# Designing a minibinder for an HTH marR-type domain-containing protein

The target is an HTH marR-type domain-containing protein.

Target sequence: MPAPGQRTKELKTFSAKVVTPEHIKRDPRKMKLLHIIAHVKAISEKGLTHLLYLLKTEKGIDLGYNFVVIGNKPMSKQVLDELMMLLYAGLIEHNPRNKKLQLTSQGAEFLEQNRLPDDEIRDILSAVDELKPKIEPIEMEVELAAGGRRGRRF

Starting binder sequence: NEENMTLEEIFEKQKETLKELGLGRYVKVAEWAINNEDYIPEFYRAAAIASVAAKEGQEKLAKQAEEELEYLLKEMEAQQ

All structures and binding outcomes here are computed predictions, not measurements.

## Helix 3 and the binder's N-terminal loop

Do E to R at position 37 and P to D at position 41 of the binder raise predicted binding?

Result: They don't; they lower it sharply. Both sit in helix 3, where E37 has no steady target contact and P41 rests against the target's K73 and M75. The variant cannot be placed reliably. A charged carboxylate may suit the nonpolar M75 poorly, but neither substitution is tested alone. The starting design remains the current lead.

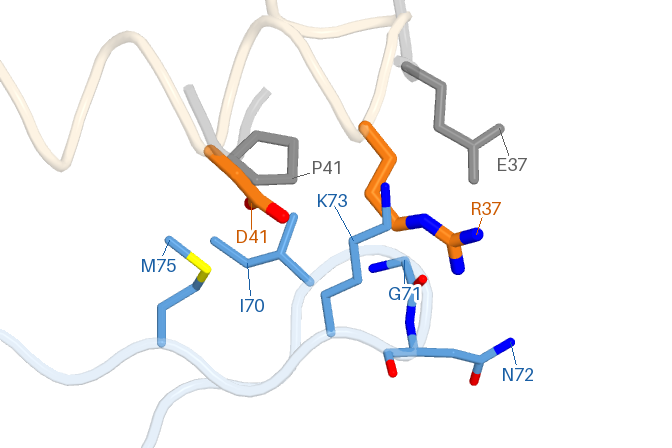
P to D at position 41 and E to R at position 37, overlaid on the earlier pose, with old side chains gray, new ones orange, and target residues including I70, K73 and M75 blue. These views use one predicted model apiece and draw its polar contacts as dashes; only those that persist from model to model count as bonds in the text.

Suppose Y to T at position 44 and E to W at position 56 were present. Would the design be a poorer predicted binder?

Result: Yes, a poorer one. In helix 3, Y44 covers the target's I70 and M75, while E56 forms a salt bridge with the target's K17. No dependable pose emerges. Threonine may be too short to cover that nonpolar patch, or tryptophan too bulky for its site. Neither is kept.

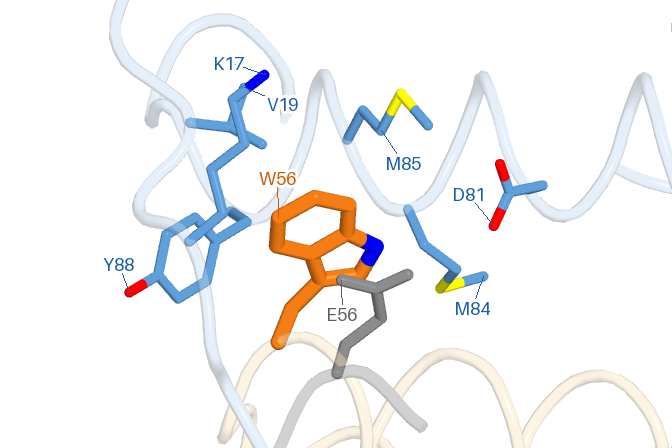
E to W at position 56, with target residues K17, D81, M85 and Y88.

Is it true that E to D at position 3 and V to W at position 52 would leave predicted binding unaffected?

Result: No, it would drop. The binder's loop residue E3 touches the target's N66 and hydrogen-bonds to its F67 backbone; V52 in helix 3 fits against the target's D81 and M84. The new pose is uncertain, so aspartate's shorter reach and crowding by tryptophan are only possible causes. The current lead stands.

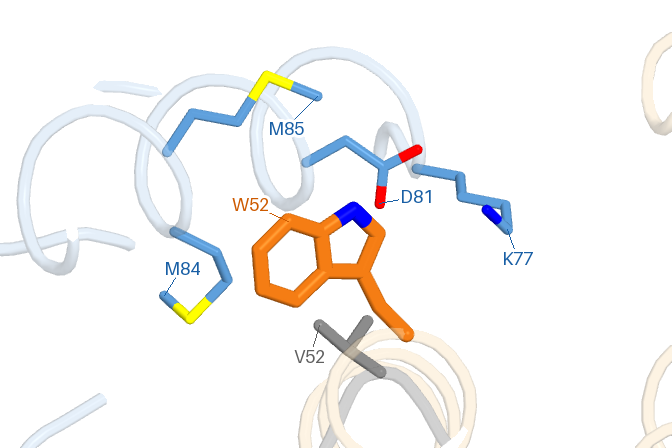
V to W at position 52, with target residues K77, D81, M84 and M85.

Can you tell whether A to L at position 54 damages the modelled interface?

Result: Yes, predicted binding likely suffers. A54 in helix 3 lies against the target's F14. Leucine often pairs well with an aromatic ring, yet this variant has no trustworthy pose, perhaps because there is little room beyond a methyl group. Alanine stays.

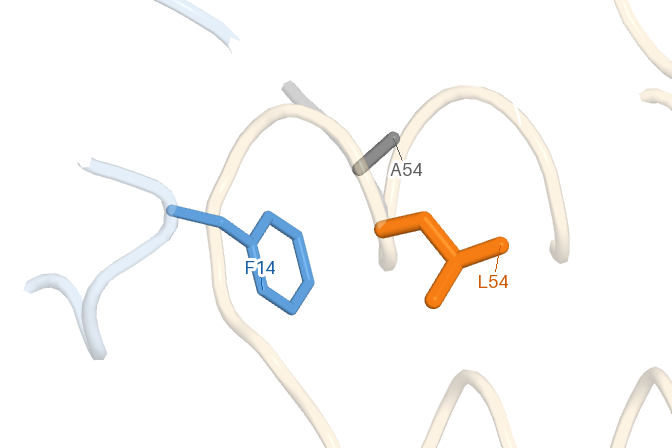
A to L at position 54, overlaid on the earlier pose beside the target's F14.

## Helix 4 and the end of helix 3

Does E to K at position 68 raise predicted binding?

Result: It doesn't; it lowers it. E68 in helix 4 only grazes the target's R153 and F154. The variant's placement is unresolved, but reversing the charge could turn a weak attraction to that arginine into repulsion. Glutamate is retained.

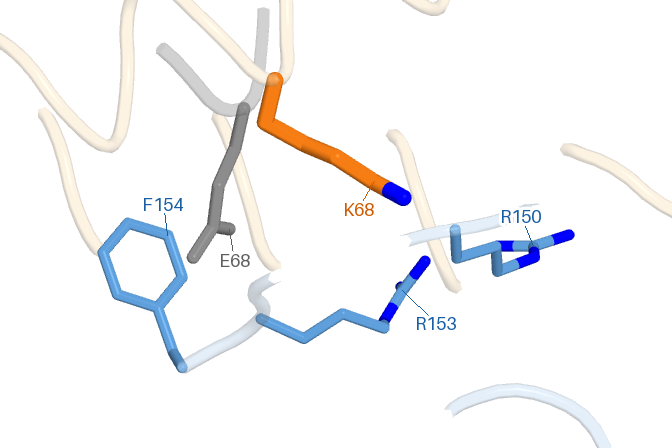
E to K at position 68, with target residues R150, R153 and F154.

Suppose the binder carried E to R at position 2 and L to M at position 61. Would it be expected to bind more poorly?

Result: Yes, it is predicted to. The loop residue E2 skims the target's V68 and K77. L61 in helix 4 nestles against the target's M84 and Y88, and its backbone hydrogen-bonds to that tyrosine. No reliable pose shows what changes: arginine might repel K77, or flexible methionine might fit less snugly than leucine. Both are dropped.

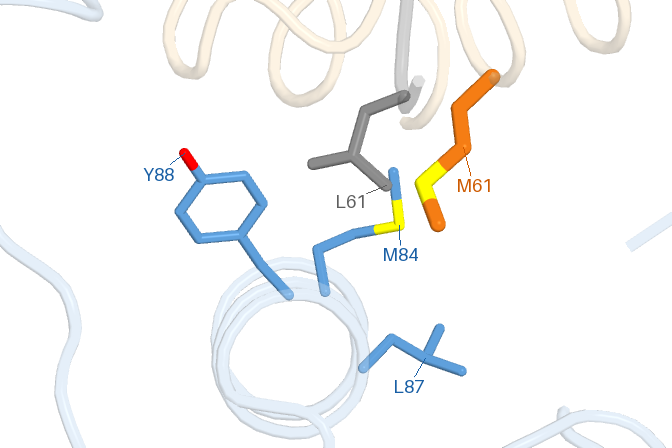
L to M at position 61, with target residues M84, L87 and Y88.

Would E to A at position 56 and Y to P at position 71 leave predicted binding unaffected?

Result: No, it would rise. E56 has a salt bridge and a backbone hydrogen bond with the target's K17, but also lies near the target's negatively charged D81. In the shifted pose, A56 only brushes K17. In helix 4, Y71 lightly touches the target's R150 and R153, whereas P71 makes no lasting contact. Relief of charge repulsion may outweigh the lost bonds, though the two substitutions are not separated. This variant becomes the current lead.

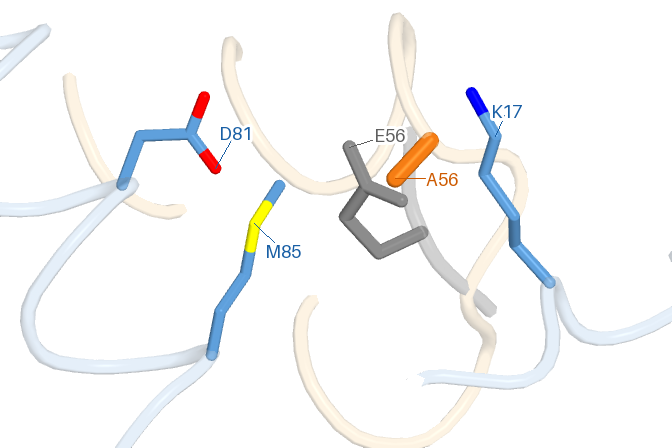
E to A at position 56, with target residues K17, D81 and M85.

## Around the target's I70 and M75

Can you say whether P to F at position 41 harms the modelled interface?

Result: Yes, predicted binding likely suffers. Like proline, phenylalanine meets the target's M75, and it also reaches K46. The pose shifts, and the binder's Y44 gains a hydrogen bond to the target's K77 backbone but leaves I70. The large ring may pull helix 3 away from useful nonpolar packing. The substitution is not kept.

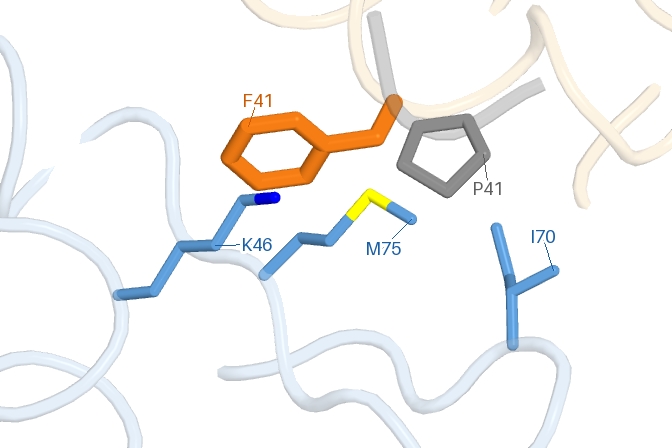
P to F at position 41, with target residues K46, I70 and M75.

Do P to Q at position 41 and E to N at position 66 raise predicted binding?

Result: They do. Q41 keeps proline's contact with the target's M75, adds packing against I70 and hydrogen-bonds to the I70 backbone. As the pose adjusts, the binder's Y44 meets the target's V68, and V52 meets its M84. Position 66 in helix 4 has no steady contact before or after, so glutamine's slim, neutral side chain is the likelier cause, although it is not isolated. Both substitutions join the current lead.

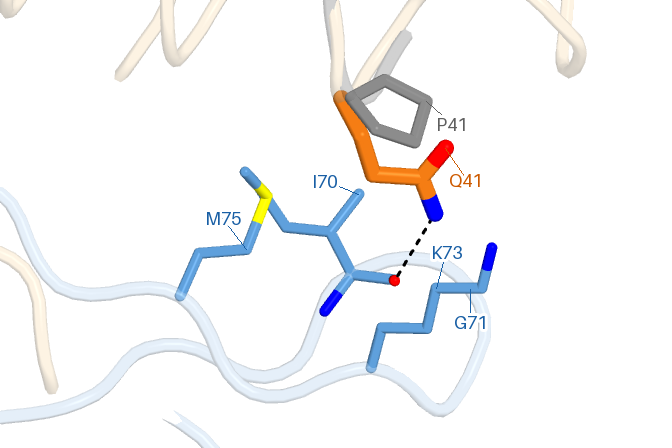
P to Q at position 41, with target residues I70, G71, K73 and M75.

Suppose Q to F at position 41 and A to L at position 56 were present. Would this make a poorer predicted binder?

Result: Yes, a far poorer one. F41 touches the target's K46 and M75 but cannot supply glutamine's hydrogen bond. L56 keeps alanine's contact with the target's Y88 and adds V19. The binder moves and gains contacts elsewhere, but its Y44 leaves the target's V68 and I70, and its E3 loses the bond to the target's F67. Those losses may outweigh the gains. The current lead is unchanged.

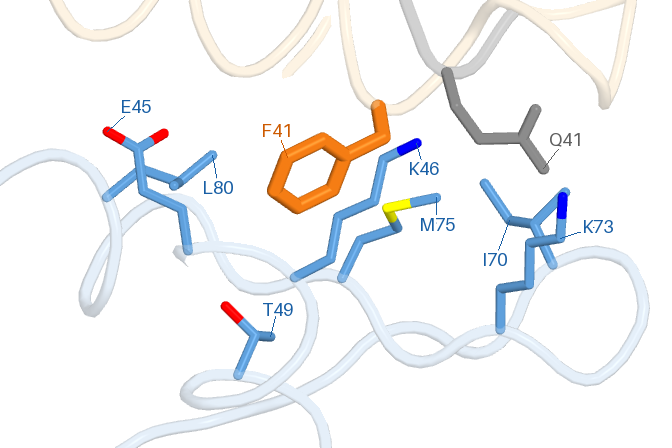
Q to F at position 41, with target residues including K46, I70, M75 and L80.

Is it true that Q to F at position 41 with P to Y at position 71 would leave predicted binding as it is?

Result: No, it would fall steeply. The side chain that bonds to the target's I70 backbone is replaced, while P71 has no steady contact to lose. The variant cannot be positioned with confidence. Every variant carrying F41 has fared worse, which casts suspicion on the phenylalanine. This pair is set aside.

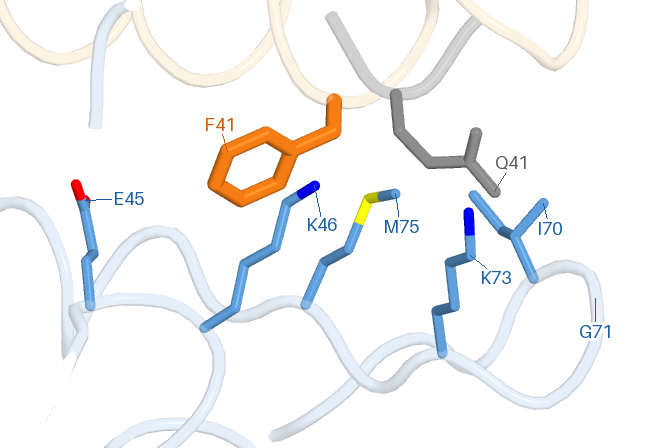
Q to F at position 41, with target residues including E45, K46, I70 and M75.

Can you tell whether Y to F at position 44 with P to Y at position 71 damages the modelled interface?

Result: No, it likely benefits predicted binding. Y44 contacts the target's V68, I70 and M75 and hydrogen-bonds to its K77 backbone; F44, lacking the hydroxyl, lies against M75 and K77. In the new pose, the binder's Q14 hydrogen-bonds to K77, its E37 meets I70 and its I40 meets M75, while its E3 gives up contacts that include a salt bridge. Y71 just reaches the target's R149. Helix 3 may seat better without the hydroxyl, and removing proline may steady helix 4, so the credit cannot be divided. This variant becomes the current lead.

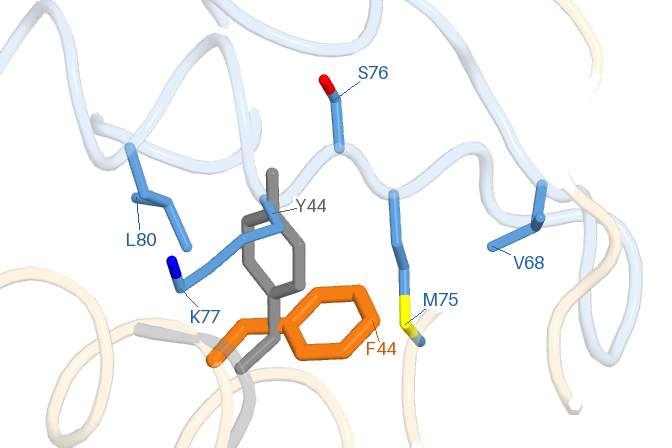
Y to F at position 44, with the old binder overlaid on the new pose near target residues M75, S76 and K77.

## Helices 1 and 3 against the target's V68, I70 and K77

Do L to F at position 7 and Q to D at position 58 raise predicted binding?

Result: They don't; they lower it greatly. Position 7 in helix 1 still rests on the target's V68 and I70, and loop position 58 still touches and hydrogen-bonds to the target's Y88. The binder's A48 even gains contact with the target's M84. The contacts do not explain the loss, and neither substitution is kept.

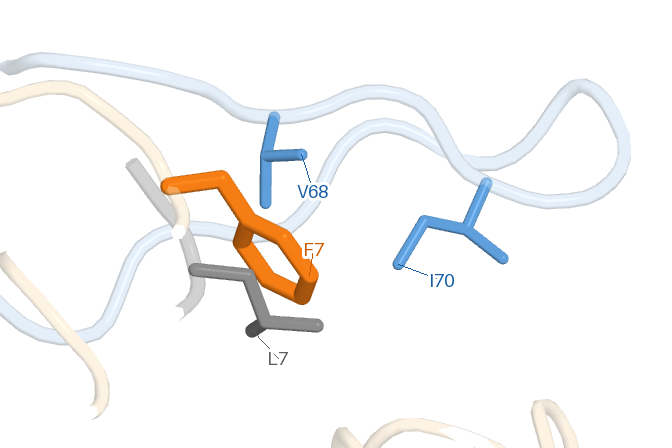
L to F at position 7, with target residues V68 and I70.

Suppose L to V at position 7 and I to L at position 10 were present. Would the design become a poorer predicted binder?

Result: Yes, a much poorer one. L7 spans the target's V68 and I70, whereas the shorter valine reaches only I70. Nearby in helix 1, L10 settles against V68, which I10 only grazes. Leucine's reach at position 7 may matter, though either substitution could be responsible. The current lead stays.

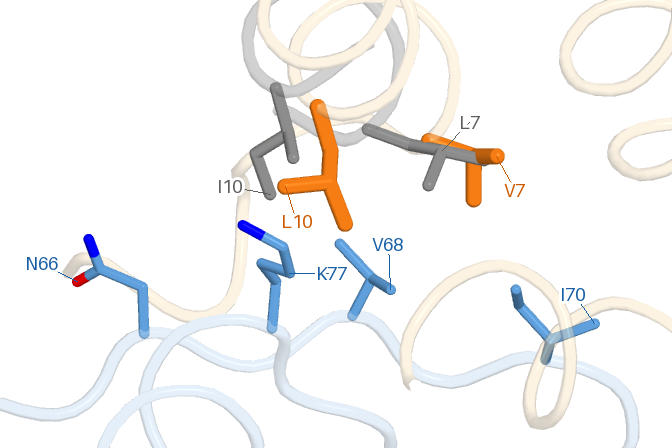
L to V at position 7 and I to L at position 10, with target residues N66, V68, I70 and K77.

Would E to T at position 37 and A to W at position 47 leave predicted binding unaffected?

Result: No, it would drop a long way. In helix 3, E37 leans on the target's I70 and A47 on its K77. The variant yields no credible pose. Tryptophan probably crowds a site that fits alanine, and threonine may fall short of I70. Both are discarded.

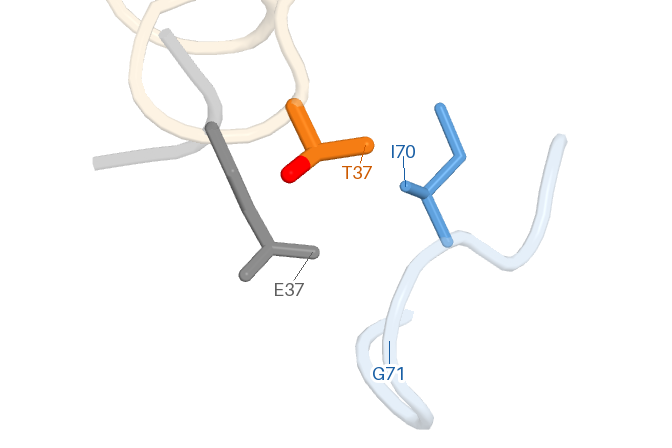
E to T at position 37, with target residues I70 and G71.

## Helices 3 and 4 along the target surface

Can you say whether A to V at position 62 damages the modelled interface?

Result: No, predicted binding likely benefits. A62 in helix 4 touches the target's L11, yet V62 has no persistent target contact, so the contacts do not account for the gain. Better packing within the binder is one possibility. V62 joins the current lead.

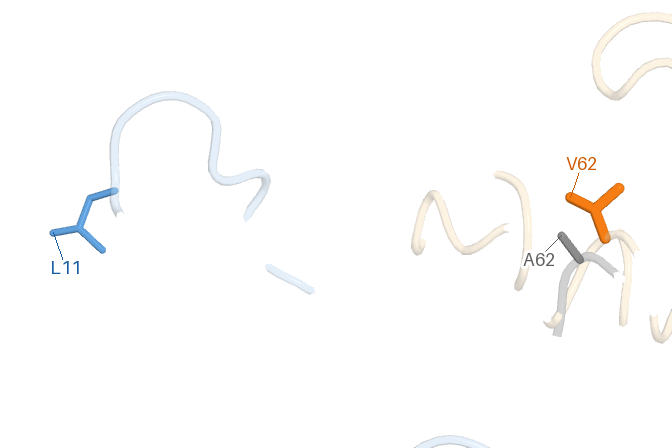
A to V at position 62, with the target's L11.

Do E to Q at position 37 and E to Y at position 75 raise predicted binding?

Result: They don't; it is about flat. Q37 preserves the contact with the target's I70. In helix 4, E75 has no steady partner, whereas Y75 lies along the target's M1 through P4. The pose shifts, adding other contacts with the target's P4 and L11, but the binder's F44 leaves the target's S76, and its V52 and A56 leave the target's Y88. Gains and losses may cancel, and the current lead is retained.

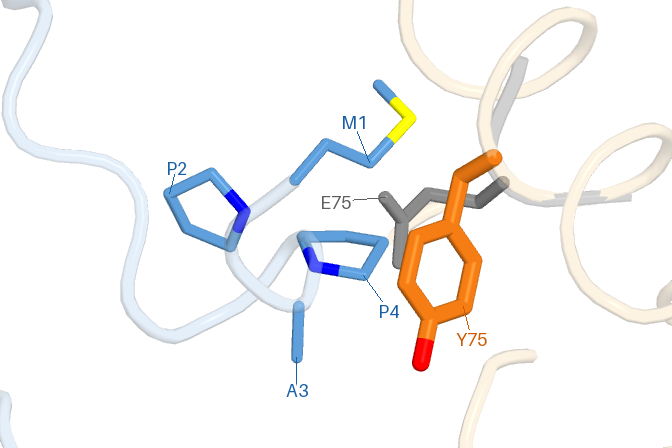
E to Y at position 75, with the old binder overlaid on the new pose beside target residues M1, P2, A3 and P4.

Suppose N to Q at position 1 and A to G at position 48 were present. Would this be a poorer predicted binder?

Result: Yes, a far poorer one. Loop position 1 has no steady target contact either way. A48 in helix 3 tucks against the target's K77, L80 and D81, whereas G48 only skims the surface. The binder's M5, F44 and R45 also lose contacts. Glycine is the likelier cause, since it removes a packing methyl group and tends to loosen helices. Neither substitution is kept.

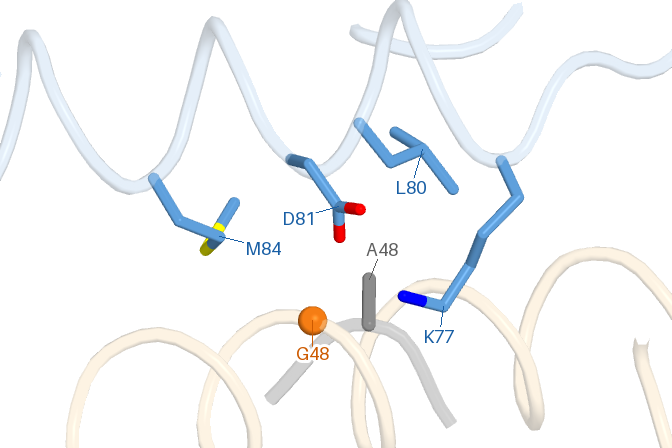
A to G at position 48, with target residues K77, L80, D81 and M84.

## The interface as a whole

The best design carries P to Q at position 41, Y to F at position 44, E to A at position 56, A to V at position 62 and E to N at position 66, with position 71 back to tyrosine. It is predicted to bind far better than the start, and its interface is modelled with confidence.

Final binder sequence: NEENMTLEEIFEKQKETLKELGLGRYVKVAEWAINNEDYIQEFFRAAAIASVAAKAGQEKLVKQANEELEYLLKEMEAQQ

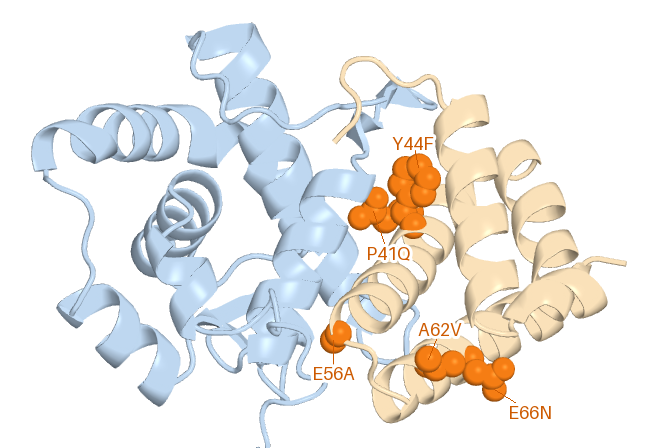
The whole final complex, with the target pale blue, the binder pale orange and side chains that differ from the start as orange spheres.

The predictions favor an interface carried by helix 3 with support from helix 1. The target's nonpolar V68, I70 and M75 are covered by the binder's L7, E37, I40, Q41 and F44. The favored designs have leucine at position 7, an aromatic ring at 44 and glutamine at 41, although the glutamine's hydrogen bond does not persist in the final model. The target's K77 forms hydrogen bonds with the binder's polar Q14 and S51 and lies against its small A47 and A48. Farther along, the binder's R45 pairs with the target's E45, its I49 and V52 meet the target's M84, and its V52, A56, Q58 and L61 surround the target's Y88. Valine is favored at binder position 62 despite having no steady target contact.

Taken singly, the predictions argue against phenylalanine at binder position 41, leucine at 54 and lysine at 68. Paired substitutions suggest, less firmly, avoiding bulk at 47, 52 and 56, negative charge at 41 and 56, threonine at 44 and glycine at 48. Added contacts alone do not assure better predicted binding; the predictions favor side chains that preserve the close fit along helix 3.